# A nanobody against a GntR family regulator

The nanobody covers a patch of the Bifidobacterium GntR family transcriptional regulator formed by two helices and the loop between them. Hydrophobic side chains fill the middle of this surface, and charged ones line its rim.

Target sequence: MAIEIPDGRPVFVKVADRLAEAIAEGLVADGERIPSTTEISTAYQINPATVLKGMNLLVDRGLLEKRRGLGMFVTAGAGRSVRERRRSELLNGRFQDLVEEAKSLDVSREDLDAIIERVYQ

Starting nanobody: QVQLVESGGGLVQPGGRLRLSCAASGFILLDYSMQWYRQSPGTERELVAAIKPWVGKTDYGDSVKGRFTISRDNAKTTVYLEMNSLKPEDTATYYCSAKYGSSEYWGRGTQVTVSS

Predicted complex (target, then binder):
Amino acid sequence: MAIEIPDGRPVFVKVADRLAEAIAEGLVADGERIPSTTEISTAYQINPATVLKGMNLLVDRGLLEKRRGLGMFVTAGAGRSVRERRRSELLNGRFQDLVEEAKSLDVSREDLDAIIERVYQ
Amino acid sequence: QVQLVESGGGLVQPGGRLRLSCAASGFILLDYSMQWYRQSPGTERELVAAIKPWVGKTDYGDSVKGRFTISRDNAKTTVYLEMNSLKPEDTATYYCSAKYGSSEYWGRGTQVTVSS
């Protein structure tokens, strides 16, 4: 899904982001093997070399490790590390940007509070 | 456009076997939770089997565990249900479903009848 959305980023970066997202969501647990380069290439219709390049970004970040003959595995602590980074990027970036936009459109604090209340129940 | 098309149903004797297929289009199968449900007239739909996104962990209803196997083929964008040791109680319309976030899609169903 996210890889299909045009946004100007290189495809291998989008692959890396999708893999990190899957780790953060718990679709692949710490210590588990991720789907093979071939499986991902086939599922997303992306060149296998591009998929591998995206995987290697995560290896460089310490989130994946190659086990020769066995595939790519999620490292210990990777799930927590990715979730923490995503939380920080949300709270310190995207959410602040959205609130600034809402303020520029004269959305009141009370309106924002009501939305939050509705989402949290 | 998301489409799910089931096939492979039919009439089979008790103790027999069938393989159902769910041909999927319009989405990336690897990202979706895929399920088989079944429903007999006058009853509610019940979960038969599920396969989760990515690693593909599976889960089964108690009444089919050990007899049925769900699998997927990402290249063919198809989900399968291998049904062994079929019993008259397995008679139902079988539905394929796909779930991603709050979105849920259903096929039209395929009939399985287990009878002498």
């Amino acid at each position: 899904m996210a890889i299909e959305i045009p946004d100007g980023r290189p495809v291998f970066v989008k692959v890396a982001d999708r893999l990190a997202e899957a780790i953060a969501e718990g679709l692949v647990a710490d210590g588990e093997r991720i789907p093979s380069t071939t499986e991902i290439s086939t599922a997303y219709q992306i060149n296998p070399a591009t998929v591998l390049k995206g995987m290697n970004l995560l290896v460089d970040r310490g989130l994946l490790e190659k086990r020769r003959g066995l595939g790519m595995f999620v490292t210990a602590g990777a799930g927590r590390s990715v979730r923490e980074r995503r939380r920080s990027e949300l709270l310190n970036g995207r959410f602040q940007d959205l609130v600034e936009e809402a303020k520029s459109l004269d959305v009141s604090r009370e309106d924002l509070d009501a939305i939050i209340e509705r989402v949290y129940q | 456009q998301v489409q799910l098309v089931e096939s492979g149903g039919g009439l089979v004797q008790p103790g027999g076997r069938l393989r159902l297929s769910c041909a999927a289009s319009g989405f990336i199968l690897l990202d979706y939770s895929m399920q088989w449900y079944r429903q007999s007239p006058g009853t509610e739909r019940e979960l038969v089997a599920a396969i989760k996104p990515w690693v593909g962990k599976t889960d089964y209803g108690d009444s089919v565990k050990g007899r049925f196997t769900i699998s997927r083929d990402n290249a063919k964008t198809t989900v399968y249900l291998e049904m062994n040791s079929l019993k008259p109680e397995d008679t139902a319309t079988y539905y394929c479903s796909a779930k991603y976030g709050s979105s849920e899609y259903w096929g039209r169903g395929t009939q399985v009848t287990v009878s002498s």

All structures and outcomes here are computed predictions, untested by experiment. Numbering runs sequentially along each chain, not by an antibody scheme.

Initially, the binder's CDR2 sets W54 against target R18, L19, A22, L27, V28, P35 and I40. In CDR1, binder D31 forms a salt bridge with target R18 and a hydrogen bond with target Y44. Each variant is compared with the parent sequence, the best design so far.

## The hydrophobic centre and its charged rim

The first variant, W54→E/V55→H, sharply decreases predicted affinity. Binder W54 covers the hydrophobic patch while V55 touches target V28, and their replacement leaves no reliable pose. Burying a carboxylate in place of an indole is probably costly.

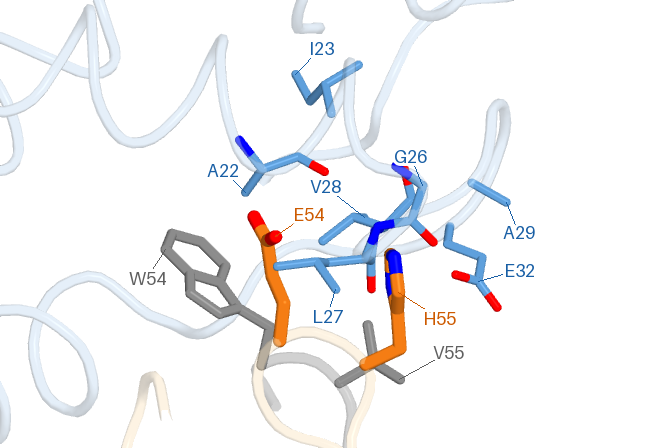
W54→E/V55→H overlaid on the parent pose near target A22, L27 and V28, with old side chains gray, new ones orange and target residues blue. Throughout, dashed lines are the polar contacts of just the one model drawn; the description keeps to bonds found in a majority of the models.

With D31→L/Y100→E, predicted binding is much weaker. The nanobody's placement becomes uncertain. Leucine cannot reproduce the polar bonds of binder D31, whereas Y100, in CDR3, has no steady contact to lose, so suspicion falls mainly on position 31.

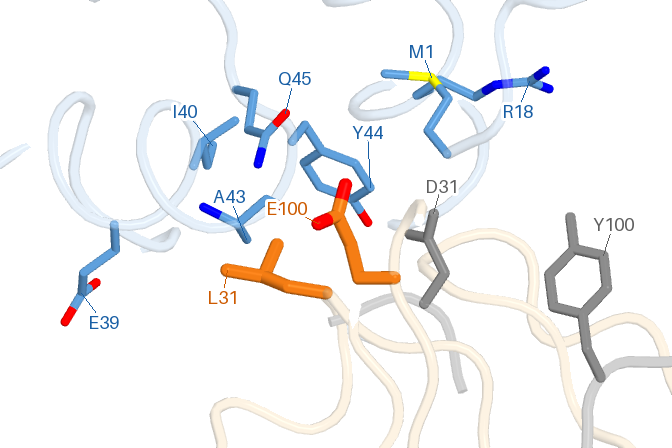
D31→L/Y100→E with target R18, A43 and Y44.

K57→W/Y100→R leaves predicted affinity about the same, and neither change is kept. In CDR2, tryptophan trades lysine's salt bridge to target E32 for a hydrogen bond. The new arginine pairs with target E21 but approaches the like-charged R18, and binder W54 loses target I40. These gains and losses may cancel.

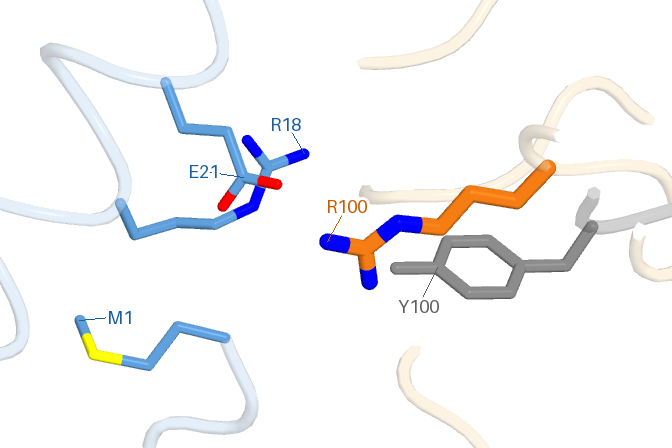
Y100→R with target R18 and E21.

## Where CDR1 and CDR2 meet the target

Predicted affinity falls steeply for I28→L/D31→P. No dependable pose emerges. Leucine resembles binder I28, which rests on target A43 and Y44, so proline is the likelier problem: it removes the charge facing target R18 and constrains the CDR1 backbone.

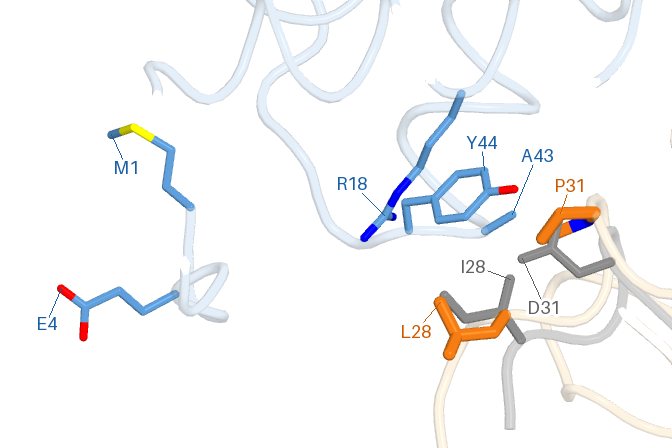
I28→L/D31→P with target R18, A43 and Y44.

W54→T/V55→Y makes predicted binding far weaker. Threonine is too small to span the surface beneath the tryptophan, and an aromatic ring next door apparently cannot compensate, since the complex is no longer modelled with confidence.

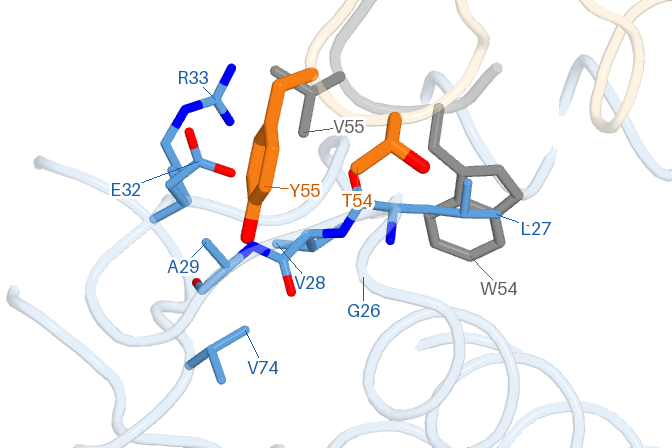
W54→T/V55→Y overlaid on the parent pose near target L27, V28 and E32.

For P53→N/Y100→S, predicted affinity decreases greatly. Binder P53 lies against target L27 in the parent sequence, while the variant has no trustworthy placement. Proline may provide both a nonpolar contact and the rigidity that positions neighbouring W54.

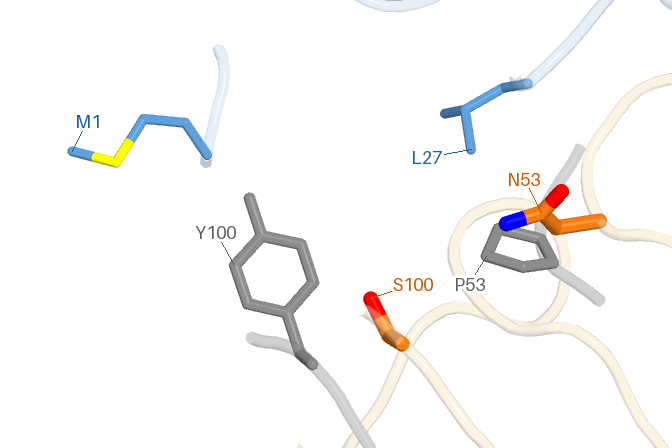
P53→N/Y100→S with target M1 and L27.

I28→F/L30→E gives much weaker predicted binding. Both original CDR1 side chains lean on target A43 and Y44, and their replacements cannot be placed reliably. Glutamate plausibly suits this nonpolar spot poorly, although the bulkier phenylalanine could contribute.

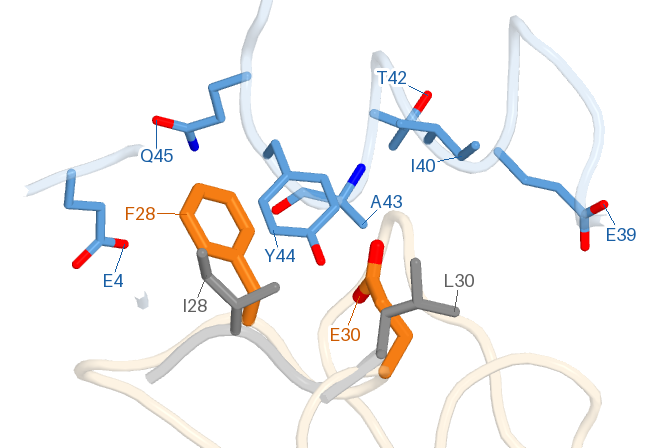
I28→F/L30→E overlaid on the parent pose near target A43 and Y44.

After I28→Y/Y32→F, predicted affinity is essentially unchanged, and the parent sequence stays. Binder Y28 keeps target Y44 and exchanges A43 for E4, while binder position 32 makes no lasting contact either way. Position 28 thus seems to have room for a ring, which points toward glutamate as the previous variant's problem.

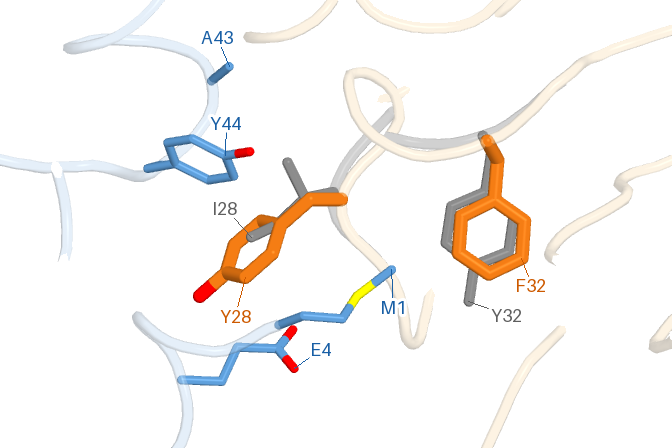
I28→Y/Y32→F with target E4, A43 and Y44.

W54→H/V55→I brings a large decrease in predicted affinity. The pose becomes uncertain even though isoleucine is close to valine and histidine is aromatic. The target's central patch probably needs tryptophan's size and hydrophobicity, beyond just a ring.

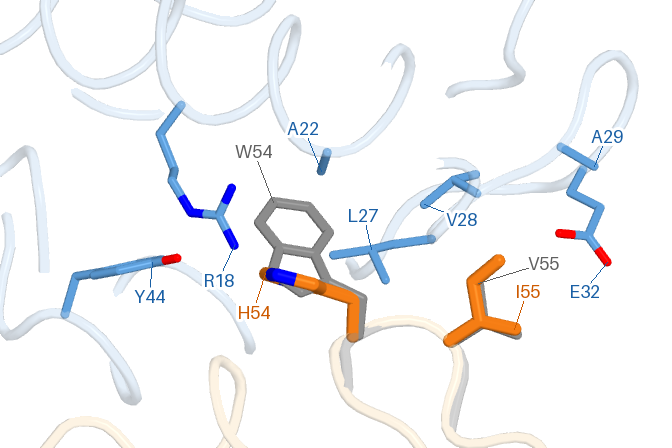
W54→H/V55→I overlaid on the parent pose near target A22, L27 and V28.

Predicted binding is far weaker with I28→F/D31→G. No convincing complex is modelled. Glycine offers no side chain to target R18 or Y44 and may loosen CDR1. Since position 28 accommodates tyrosine, losing the aspartate is the more plausible cause.

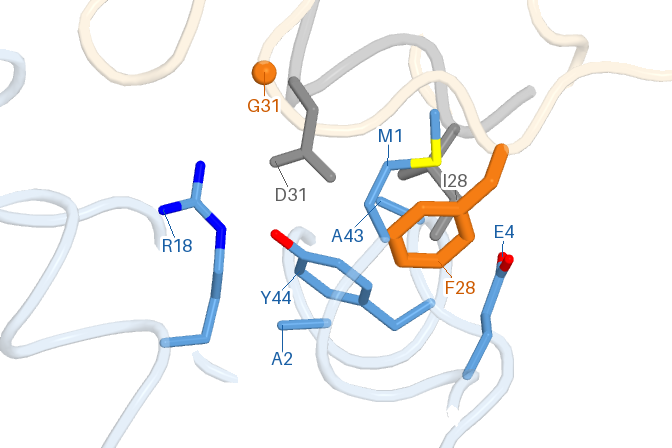
I28→F/D31→G overlaid on the parent pose near target R18, A43 and Y44.

I28→V/K57→A has little effect on predicted affinity and is not carried forward. Valine preserves the contacts with target A43 and Y44, while alanine gives up the salt bridge to target E32. That bridge appears dispensable, as exposed ion pairs often are.

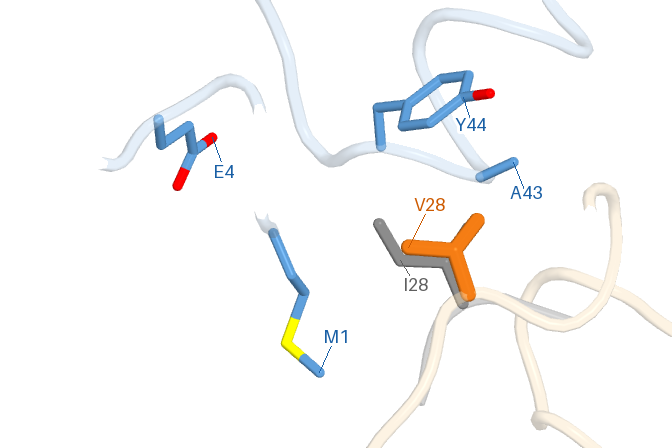
I28→V with target A43 and Y44.

With P53→D/Y100→H, predicted affinity drops heavily. The binder has no well-defined position on the target. Aspartate would put a charge beside target L27 and remove proline's backbone constraint, though the CDR3 change cannot be excluded as a cause.

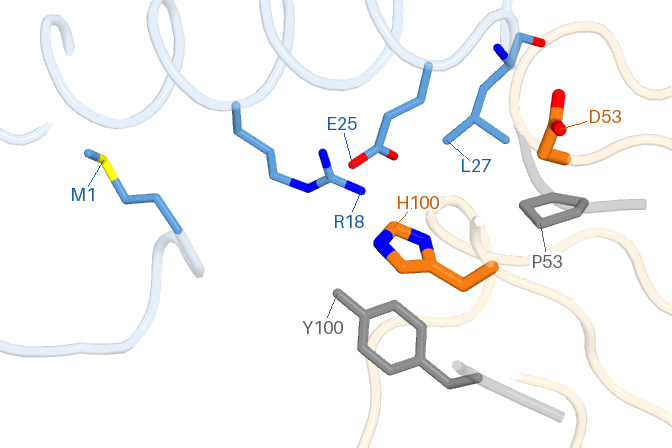
P53→D/Y100→H with target R18, E25 and L27.

## Around the target's connecting loop

L30→F/V55→R makes predicted binding much stronger, and this variant becomes the parent sequence. Binder F30 retains leucine's contacts with target A43 and Y44 and extends to P35 and I40. Binder R55 still touches target V28, but also lies along E32, forms a salt bridge with it and donates a hydrogen bond to the R33 backbone. Meanwhile, binder I28 shifts from target A43 to M1.

The larger ring probably fills the nonpolar surface better, while arginine is long enough to reach polar partners at the rim. Because the changes arrive together, neither can claim the gain alone.

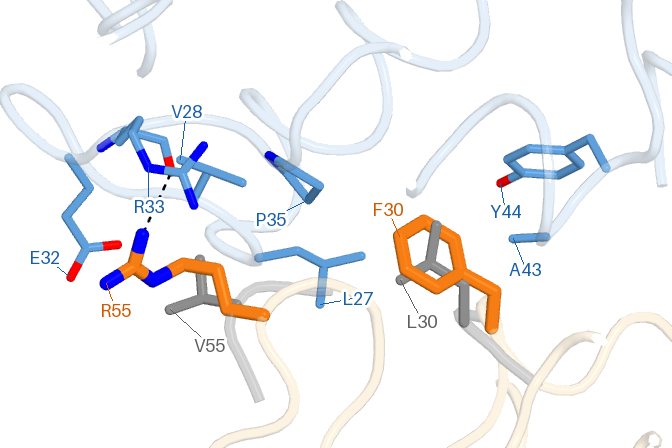
L30→F/V55→R with target E32, R33, P35 and Y44.

On this new background, P53→L/W54→I greatly decreases predicted affinity. In the parent sequence, binder P53 touches target L27, and W54 now adds a hydrogen bond to target Y44. The variant yields no credible pose. Both replacements are hydrophobic, suggesting that shape matters here as well.

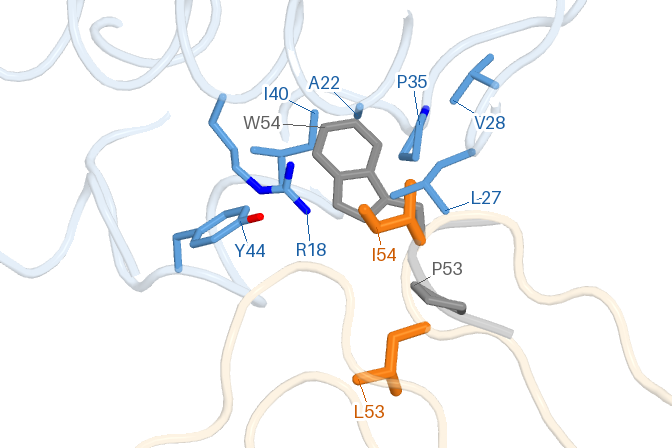
P53→L/W54→I overlaid on the parent pose near target L27, P35 and Y44.

D31→E/P53→F leaves predicted binding far weaker. Glutamate keeps the charge but may overshoot the geometry needed for target R18 and Y44, while phenylalanine may crowd target L27 or reshape CDR2. With both changed and the pose uncertain, these explanations cannot be separated.

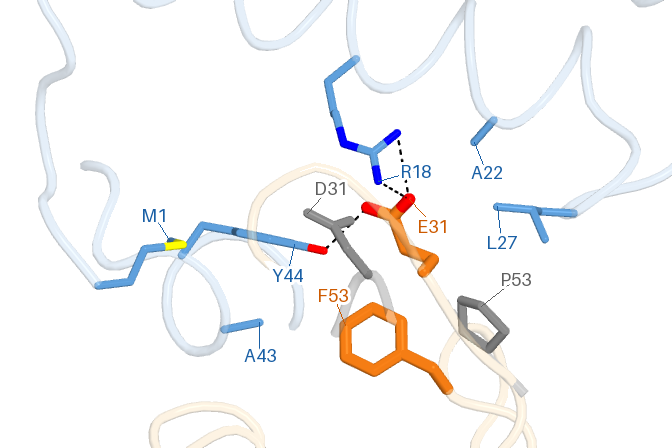
D31→E/P53→F with target R18, L27 and Y44.

## Beside the target's charged helix

With L29→I/Y100→R, predicted affinity increases, and both changes are kept. Binder position 29, in CDR1, has no persistent target contact before or after. Unlike tyrosine, binder R100 engages target E21 through a salt bridge, though it sits near the positive R18. Elsewhere, binder I28, F30 and W54 lose touch with target M1, I40 and R18, respectively.

The new bridge is an attractive explanation, but it also forms alongside K57→W without a net gain. Its value may depend on context, or isoleucine may subtly adjust CDR1.

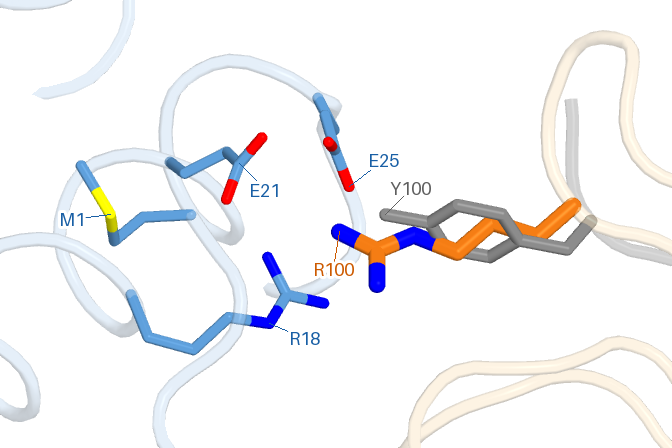
Y100→R with target R18, E21 and E25.

## The whole interface

The best design carries L29→I/L30→F/V55→R/Y100→R. Its predicted binding is much stronger than that of the starting nanobody, and its interface is modelled with moderate confidence.

Final nanobody: QVQLVESGGGLVQPGGRLRLSCAASGFIIFDYSMQWYRQSPGTERELVAAIKPWRGKTDYGDSVKGRFTISRDNAKTTVYLEMNSLKPEDTATYYCSAKRGSSEYWGRGTQVTVSS

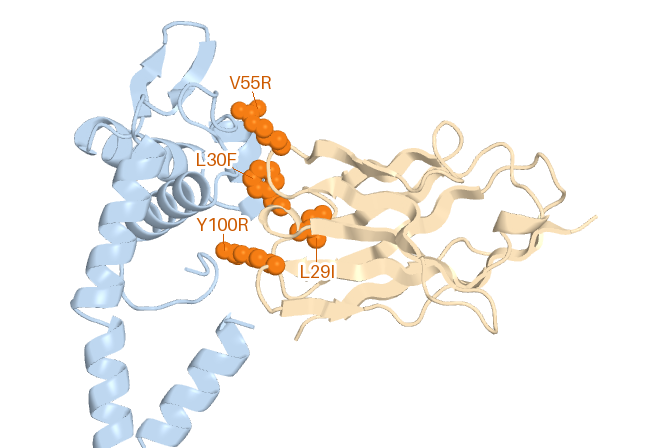
The final complex, with the target pale blue, the binder pale orange and side chains that differ from the start as orange spheres.

The predictions favor a binder built around W54 on the target's hydrophobic centre, with P53 beside it and the short, acidic D31 facing target R18 and Y44. Around that core, they favor an aromatic F30 against target P35, A43 and Y44, together with a long, positive R55 reaching target E32. Binder R100 opposite target E21 may add to this, at least in the company of I29.

Binder positions 28 and 57 appear more forgiving. The changes to avoid, though each is seen only in combination, are shrinking W54, replacing P53 or D31, and placing a negative charge at position 30.